# Fitting a helical minibinder to a bacterial kinase

How do you hold on to a surface that is greasy in some places and charged in others? Nonpolar side chains need to be covered, while charged ones give up their water reluctantly unless they find a partner. That is the problem posed by this site on a serine/threonine protein kinase from Brevibacillus laterosporus, where exposed phenylalanines lie among lysines and acidic residues.

The target sequence: MNLYNDMTEQELKHLLDNKMGKLLGEGNHGKVFELGDDYVIKYFIGRSYTEDYVALEALQESKFTPRLYAHVHDTYVVMEKVRGITLSDYLTINKTLPEGIETQVEELIREYAELGWQLPDLKEREHILWIEEDRAIKYIDFGVMDNFITVKERHPEFYKKTIDNQVKDSISVITKAKEFGIFV

Our starting binder, 66 residues with two helices: GAFTLEELEKFYDTLKDMHNDVSEIADEVLKAGGDNSEGLLEALSEIRSDLRHAKKQVARQLEKIP

This is the structural model for those sequences.
């Protein structure tokens, strides 16, 4: 068991025993539940998703990453509950995307890439939440992250090209989403 | 035989171009009549997912090149 950001075993046990809440999401790789007012817990299902934990831990210095509070190998992670809506929901409700969203998405991609991690393409998977209170985004699905640490080390010019292309493609997706009113 | 760095980079770029081509088809399908095209859009999304997986496998081969 690993604990982070001043979480104690006693606090975690209290949360697990008394504060498990509703199912927030379910996928091929796990289930996410509310845990008290300020946390979520993601239970791993079917196989180990070491990339989810590894990416989440490696990316903690980024402002775009939820705080990690606990990890139990092959069992679960506990992280910050991000109080936001997906960019897709924002688009549906508001008929456009937040001002400055392109800059924040570029910043997200480049910040994660500097640490050796790539997001999936926005067209395929969109797991970016908009937090209205902060007027800022956070990323929330680390199990789909691609680990490019070795490629970055061994082939830095190729790596840079792939990141520049991802940024360009992601800006194009945002532009088209605004035009069509939906992410395609 | 093993692949060269240049071959693997070309494979990666080719798969990226295929992914972009499939995305262009999805854009045209949506413009033409999205209401009746849900099954086709879903199939195109599955193709893009498979292409992403293939790109990831090429990247794993790139990791093996010194």
């Amino acid at each position: 068991m690993n604990l982070y950001n001043d979480m104690t075993e006693q606090e975690l046990k209290h949360l697990l025993d008394n504060k498990m809440g509703k199912l927030l999401g379910e996928g091929n790789h796990g289930k996410v539940f509310e845990l008290g007012d300020d946390y979520v817990i993601k239970y791993f299902i079917g196989r180990s998703y070491t990339e989810d934990y590894v990416a989440l831990e490696a990316l903690q210095e980024s402002k775009f990453t939820p705080r990690l509070y606990a990890h139990v190998h092959d069992t679960y992670v506990v992280m910050e509950k991000v109080r936001g809506i997906t960019l897709s929901d924002y688009l549906t409700i508001n008929k456009t995307l937040p001002e400055g969203i392109e800059t924040q998405v570029e910043e997200l991609i480049r910040e994660y890439a500097e640490l050796g991690w790539q997001l999936p393409d926005l067209k395929e998977r969109e797991h970016i939440l908009w937090i209205e209170e902060d007027r800022a985004i956070k990323y929330i699905d680390f199990g789909v992250m691609d680990n490019f640490i070795t490629v970055k080390e061994r082939h830095p010019e190729f790596y840079k090209k792939t990141i520049d292309n991802q940024v360009k493609d992601s800006i194009s997706v945002i532009t088209k989403a605004k035009e069509f009113g939906i992410f395609v | 035989g093993a692949f060269t760095l240049e071959e693997l980079e070309k494979f990666y770029d080719t798969l990226k171009d295929m992914h972009n081509d499939v995305s262009e088809i999805a854009d045209e399908v949506l413009k033409a009549g999205g209401d009746n095209s849900e099954g086709l859009l879903e199939a195109l999304s599955e193709i893009r997912s498979d292409l992403r997986h293939a790109k990831k496998q090429v990247a794993r081969q790139l990791e093996k090149i010194p």

Every structure and every change in binding here comes from a computer prediction, with nothing measured at the bench. Each round mutates the parent sequence, meaning the best design so far, and is compared with it. The target residues we meet are all numbered above 100, and lower numbers belong to the binder.

## Around H155 and E124

We begin with L5->N and R52->K. The binder's L5 rests against the target's H155, while R52 forms a salt bridge with E124, close to the like charge of R125. The pair underperforms in silico and is dropped. N5 still touches H155 and K52 keeps the bridge, but no longer packs against E124. Poorer packing at either position could be responsible.

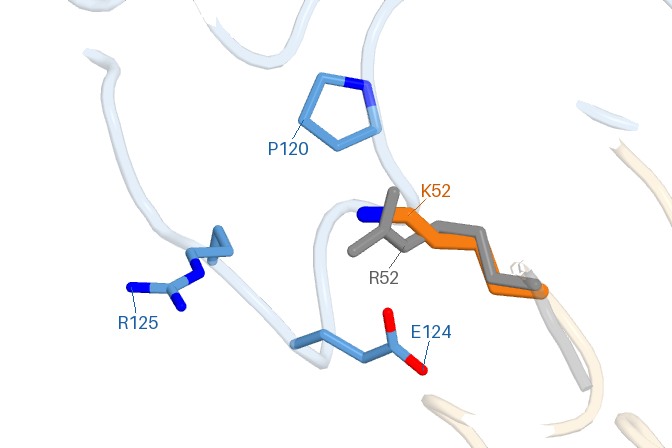
R52->K near the target's P120, E124 and R125, with the old side chain gray, the new one orange and target residues blue. The close-ups each come from a single predicted structure, whose polar contacts are dashed; the description keeps to bonds found in a majority of the models.

Next is L62->I, in the second helix. The leucine lies against the target's F158 and makes a backbone hydrogen bond to H155. Computed binding goes up, and I62 enters the parent sequence. Isoleucine keeps both interactions and also packs against H155. It branches closer to the backbone than leucine, a shape that may suit these rings better.

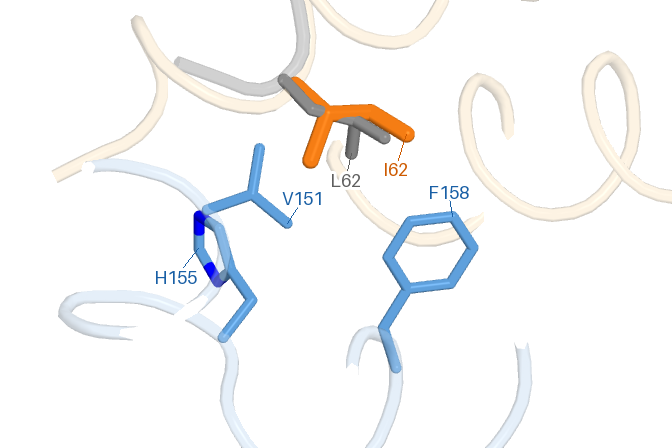
L62->I beside the target's V151, H155 and F158.

## The hydrophobic patches and their edges

Round three combines Y12->L and L30->F. Y12 covers the target's F158 and T162, and L30 sits against F180, I182 and V184. The variant comes out far behind in the prediction. The model cannot place it reliably, so we have no new contacts to read. A phenylalanine may crowd the patch around F180, but we cannot separate the two mutations.

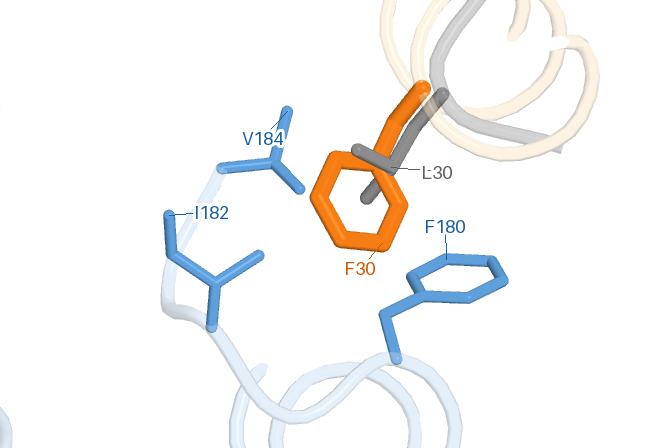
L30->F, overlaid on the parent's pose, with the target's F180, I182 and V184.

Now take L30->D, R48->F and P66->I together. L30 occupies that same patch, R48 lies along E124 and hydrogen-bonds to the backbone of V184, and P66 only grazes H155. Computed binding drops sharply, again with no dependable docking. A carboxylate among hydrophobic groups and a lost arginine hydrogen bond are both plausible causes.

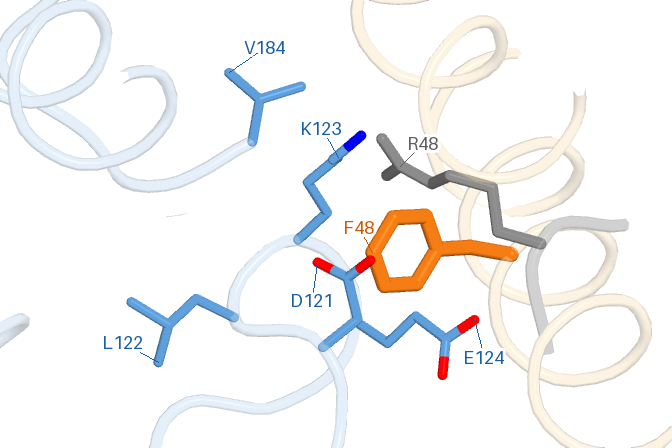
R48->F, overlaid on the parent's pose, with the target's D121, L122, K123, E124 and V184.

E63->N comes alone. The glutamate leans on the target's T150 and makes a backbone hydrogen bond with R154. This mutation is predicted to destabilize the complex severely, leaving its arrangement uncertain. Asparagine is shorter and less comfortable in a helix, so it may disturb the local geometry these contacts require.

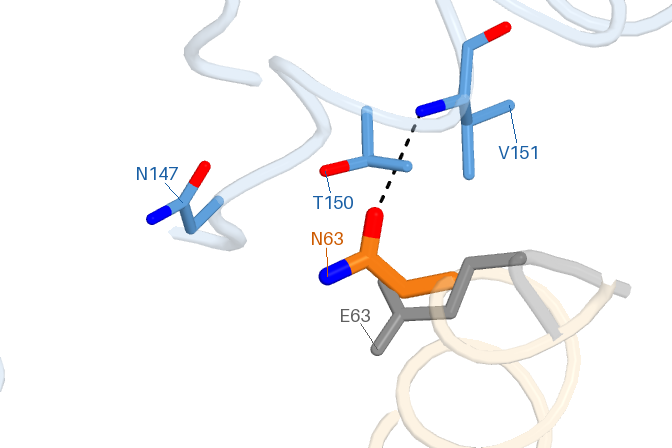
E63->N near the target's N147, T150 and V151.

## The loop around K123

R48->W changes just the arginine that touches E124 and bonds to the V184 backbone. It underperforms badly in silico. Tryptophan settles against the target's D121 and K123, and the hydrogen bond disappears. The likely lesson is that a bulky ring cannot stand in for a long, flexible hydrogen-bond donor.

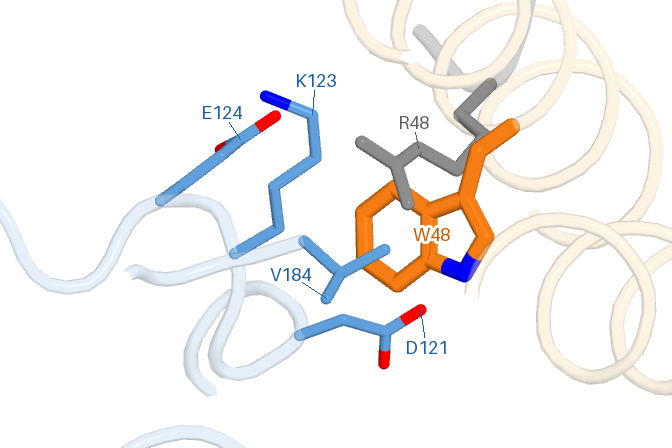
R48->W among the target's D121, K123, E124 and V184.

Round seven pairs R48->H with S23->E, whose serine touches the target's K123. Computed binding falls a long way. H48 finds no lasting partner, E23 lands near the like-charged D169, and the R52 bridge to E124 is gone. Repulsion and insufficient reach could each contribute. The parent sequence keeps R48.

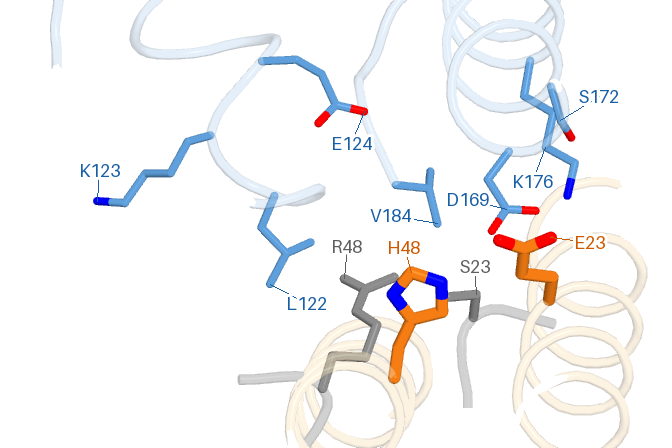
R48->H and S23->E with the target's L122, K123, E124, D169, S172, K176 and V184.

## From F148 to the lysine-bearing helix

A59->V enlarges a small side chain facing the target's F148. The prediction is essentially unchanged, so alanine stays. Valine touches the same ring, which suggests there is room for it but little to gain.

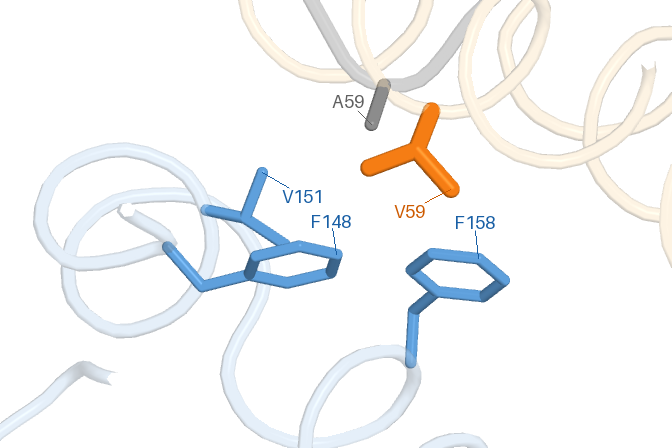
A59->V with the target's F148, V151 and F158.

With D27->S, we replace an aspartate that forms a salt bridge with the target's K176 and lies against F180. Serine comes out ahead in the prediction and joins the parent sequence. It still touches F180, while the binder's E24 takes over the bridge to K176. Hydrogen bonds appear from H19 to D121 and from N20 to D169, although R52 lets go of E124. The gain may come from this wider rearrangement.

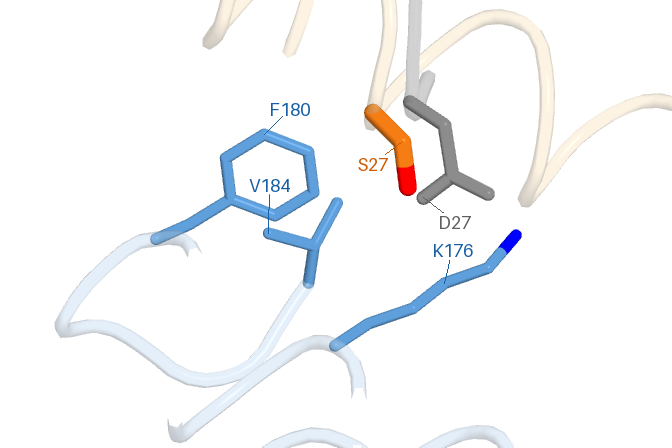
D27->S beside the target's K176, F180 and V184.

D13->E lengthens the acid that pairs with the target's K161. Computed binding holds steady, and we keep D13. Glutamate makes the same salt bridge, presumably because the flexible lysine accommodates either length.

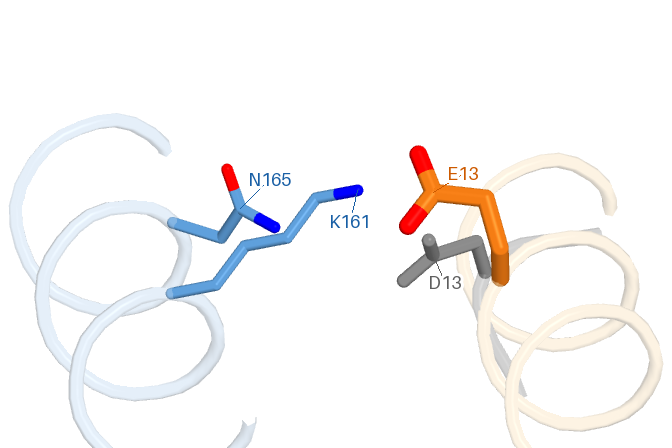
D13->E with the target's K161 and N165.

Round eleven brings K16->Y and K31->R. These lysines rest on the target's N165 and F180, respectively. The double mutant outperforms the parent sequence in silico, and both mutations carry forward. Y16 lies across N165 and D169 and hydrogen-bonds to the latter, while R31 stays on F180 and adds a salt bridge to E179. Each offers a flat group for packing along with a polar interaction, so either or both could explain the gain.

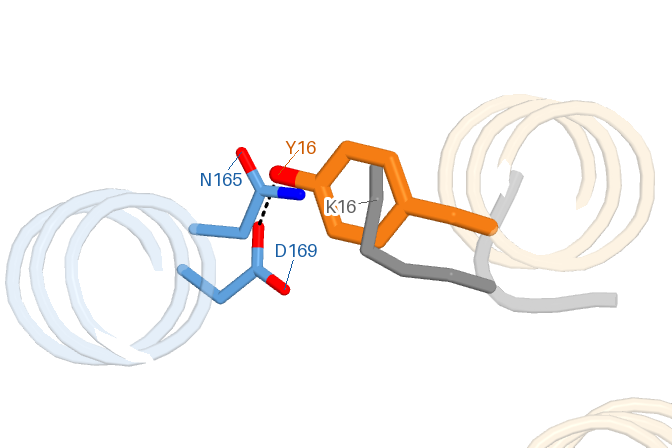
K16->Y against the target's N165 and D169.

## Around D121 and F158

R52->F replaces an arginine that by now simply packs against the target's D121. The two versions finish about level in the prediction, and the parent sequence stands. The ring contacts both P120 and D121. Apparently a positive charge is dispensable here.

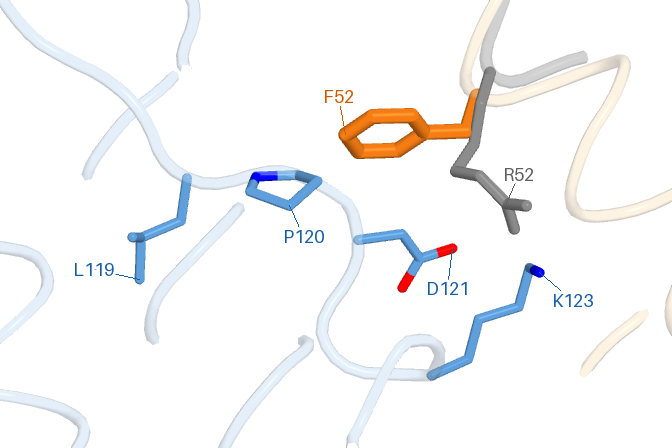
R52->F with the target's L119, P120, D121 and K123.

Then come Y12->H, H19->Y and E63->K. Y12 covers F158 and T162, H19 hydrogen-bonds to D121, and E63 touches T150 and V151 with its backbone bonded to R154. The combination is predicted to destabilize the complex and is set aside. H12 reaches only F158, Y19 moves to D169, and K63 shifts toward N147 and F148, losing R154. The binder's K56 also trades D146 for D121. Given round five, position 63 is a suspect, though this round cannot prove it.

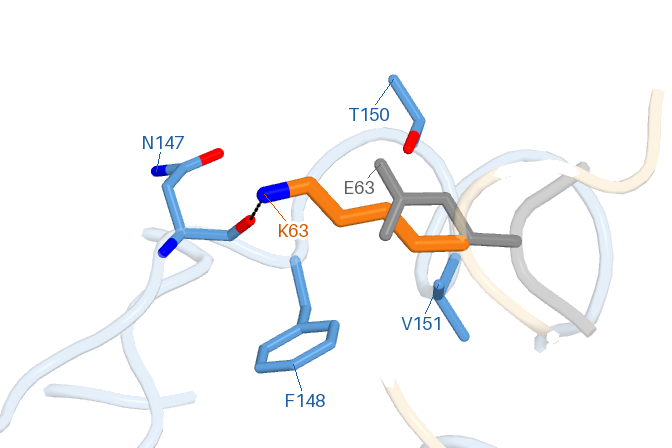
E63->K near the target's N147, F148, T150 and V151.

H19->M changes only the histidine bonded to the target's D121. Computed binding scarcely moves, and H19 remains. Methionine just brushes D121, but the binder's R48 picks up a salt bridge there, perhaps compensating.

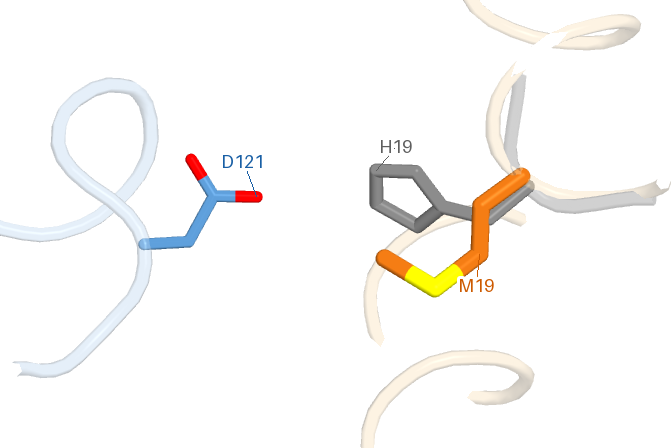
H19->M next to the target's D121.

Round fifteen combines E9->I, Y12->E and R52->F. E9 and Y12 both touch the target's F158, Y12 also reaches T162, and R52 rests on D121. Together they are predicted to stabilize the complex, and all three enter the parent sequence. I9 and E12 pack against F158, F52 covers P120 and D121, and H19 loses its hydrogen bond. Since R52->F alone was neutral, a more hydrophobic neighbor for F158 at position 9 is an attractive explanation, but an unproven one. Position 12 evidently need not be aromatic in this setting.

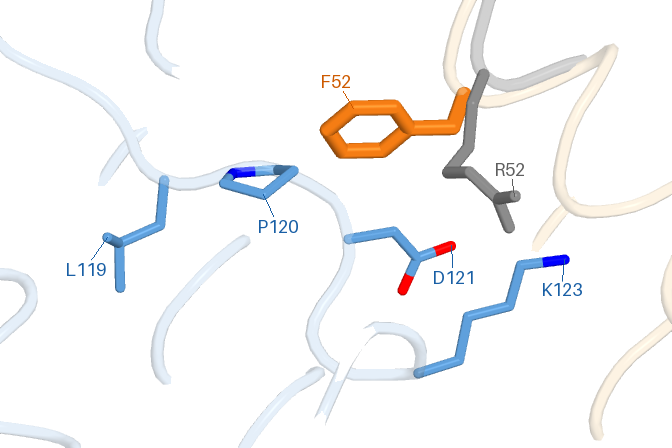
R52->F and the target's L119, P120, D121 and K123.

## K176 and H155

Now we try S27->D with I65->V. S27 hydrogen-bonds to the target's K176 and touches F180, while I65 meets H155 through packing and a backbone hydrogen bond. The prediction is about even, so neither is adopted. V65 preserves its predecessor's contacts, and D27 takes the K176 bridge back from E24. Serine's earlier advantage may therefore depend on context, or be masked by the valine.

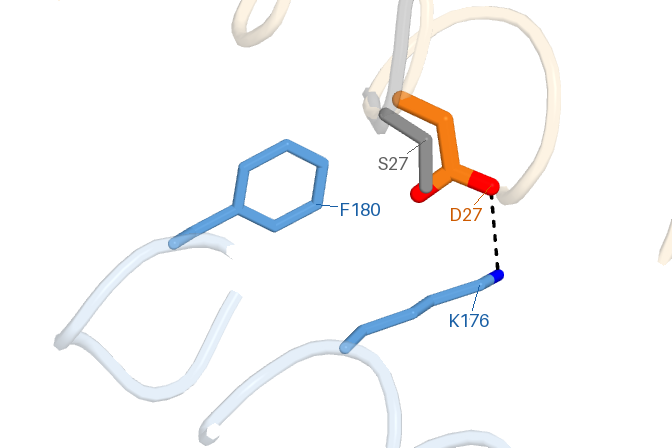
S27->D with the target's K176 and F180.

I62->L restores the starting residue where isoleucine packs against H155 and F158 and bonds to H155 through its backbone. This variant underperforms by a wide margin in silico. Yet leucine retains those interactions and even adds V151, so the contacts do not explain the loss. The result agrees with round two and suggests that precise shape matters.

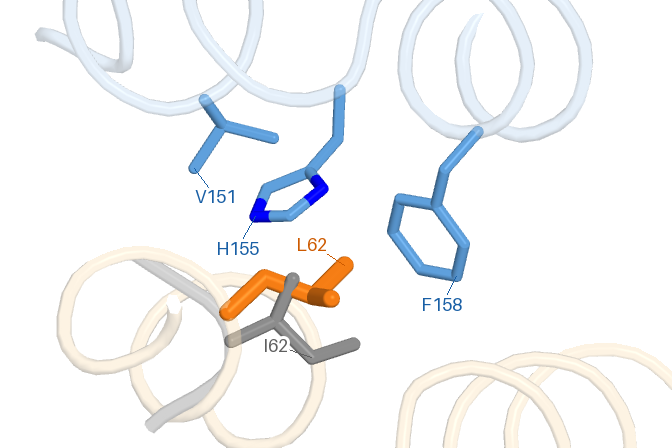
I62->L among the target's V151, H155 and F158.

## The interface as a whole

The best design is the one from round fifteen, carrying E9->I, Y12->E, K16->Y, D27->S, K31->R, R52->F and L62->I. It comes out far ahead of the start in the prediction, with a confidently modelled interface.

Its sequence: GAFTLEELIKFEDTLYDMHNDVSEIASEVLRAGGDNSEGLLEALSEIRSDLFHAKKQVARQIEKIP

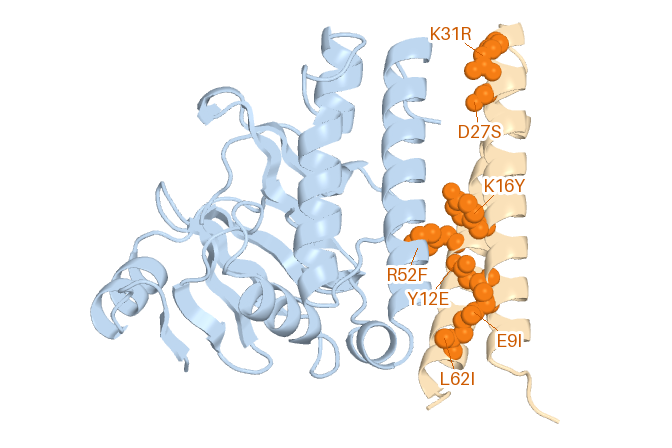
The whole final complex, with the target pale blue, the binder pale orange and side chains that differ from the start as orange spheres.

So what does this target want? The predictions favor hydrophobic cover in two regions. The binder's L5, I9, I62 and I65 gather around the target's H155 and F158, with clear evidence for isoleucine over leucine at 62. L30 covers F180, I182 and V184, although its aromatic and acidic replacements fared poorly only in combination with other mutations.

Around these patches, the predictions favor matched polar groups: an acid at 13 for K161, E24 and S27 for K176, R31 for E179, and K56 and R60 for D146. Y16, introduced together with R31, covers N165. Positions 19, 52 and 59 tolerate some variation.

Above all, the models favor keeping arginine at 48, reaching the V184 backbone, and glutamate at 63, beside T150 and R154. They argue against rings at 48, a short amide at 63, and possibly an acid facing D169.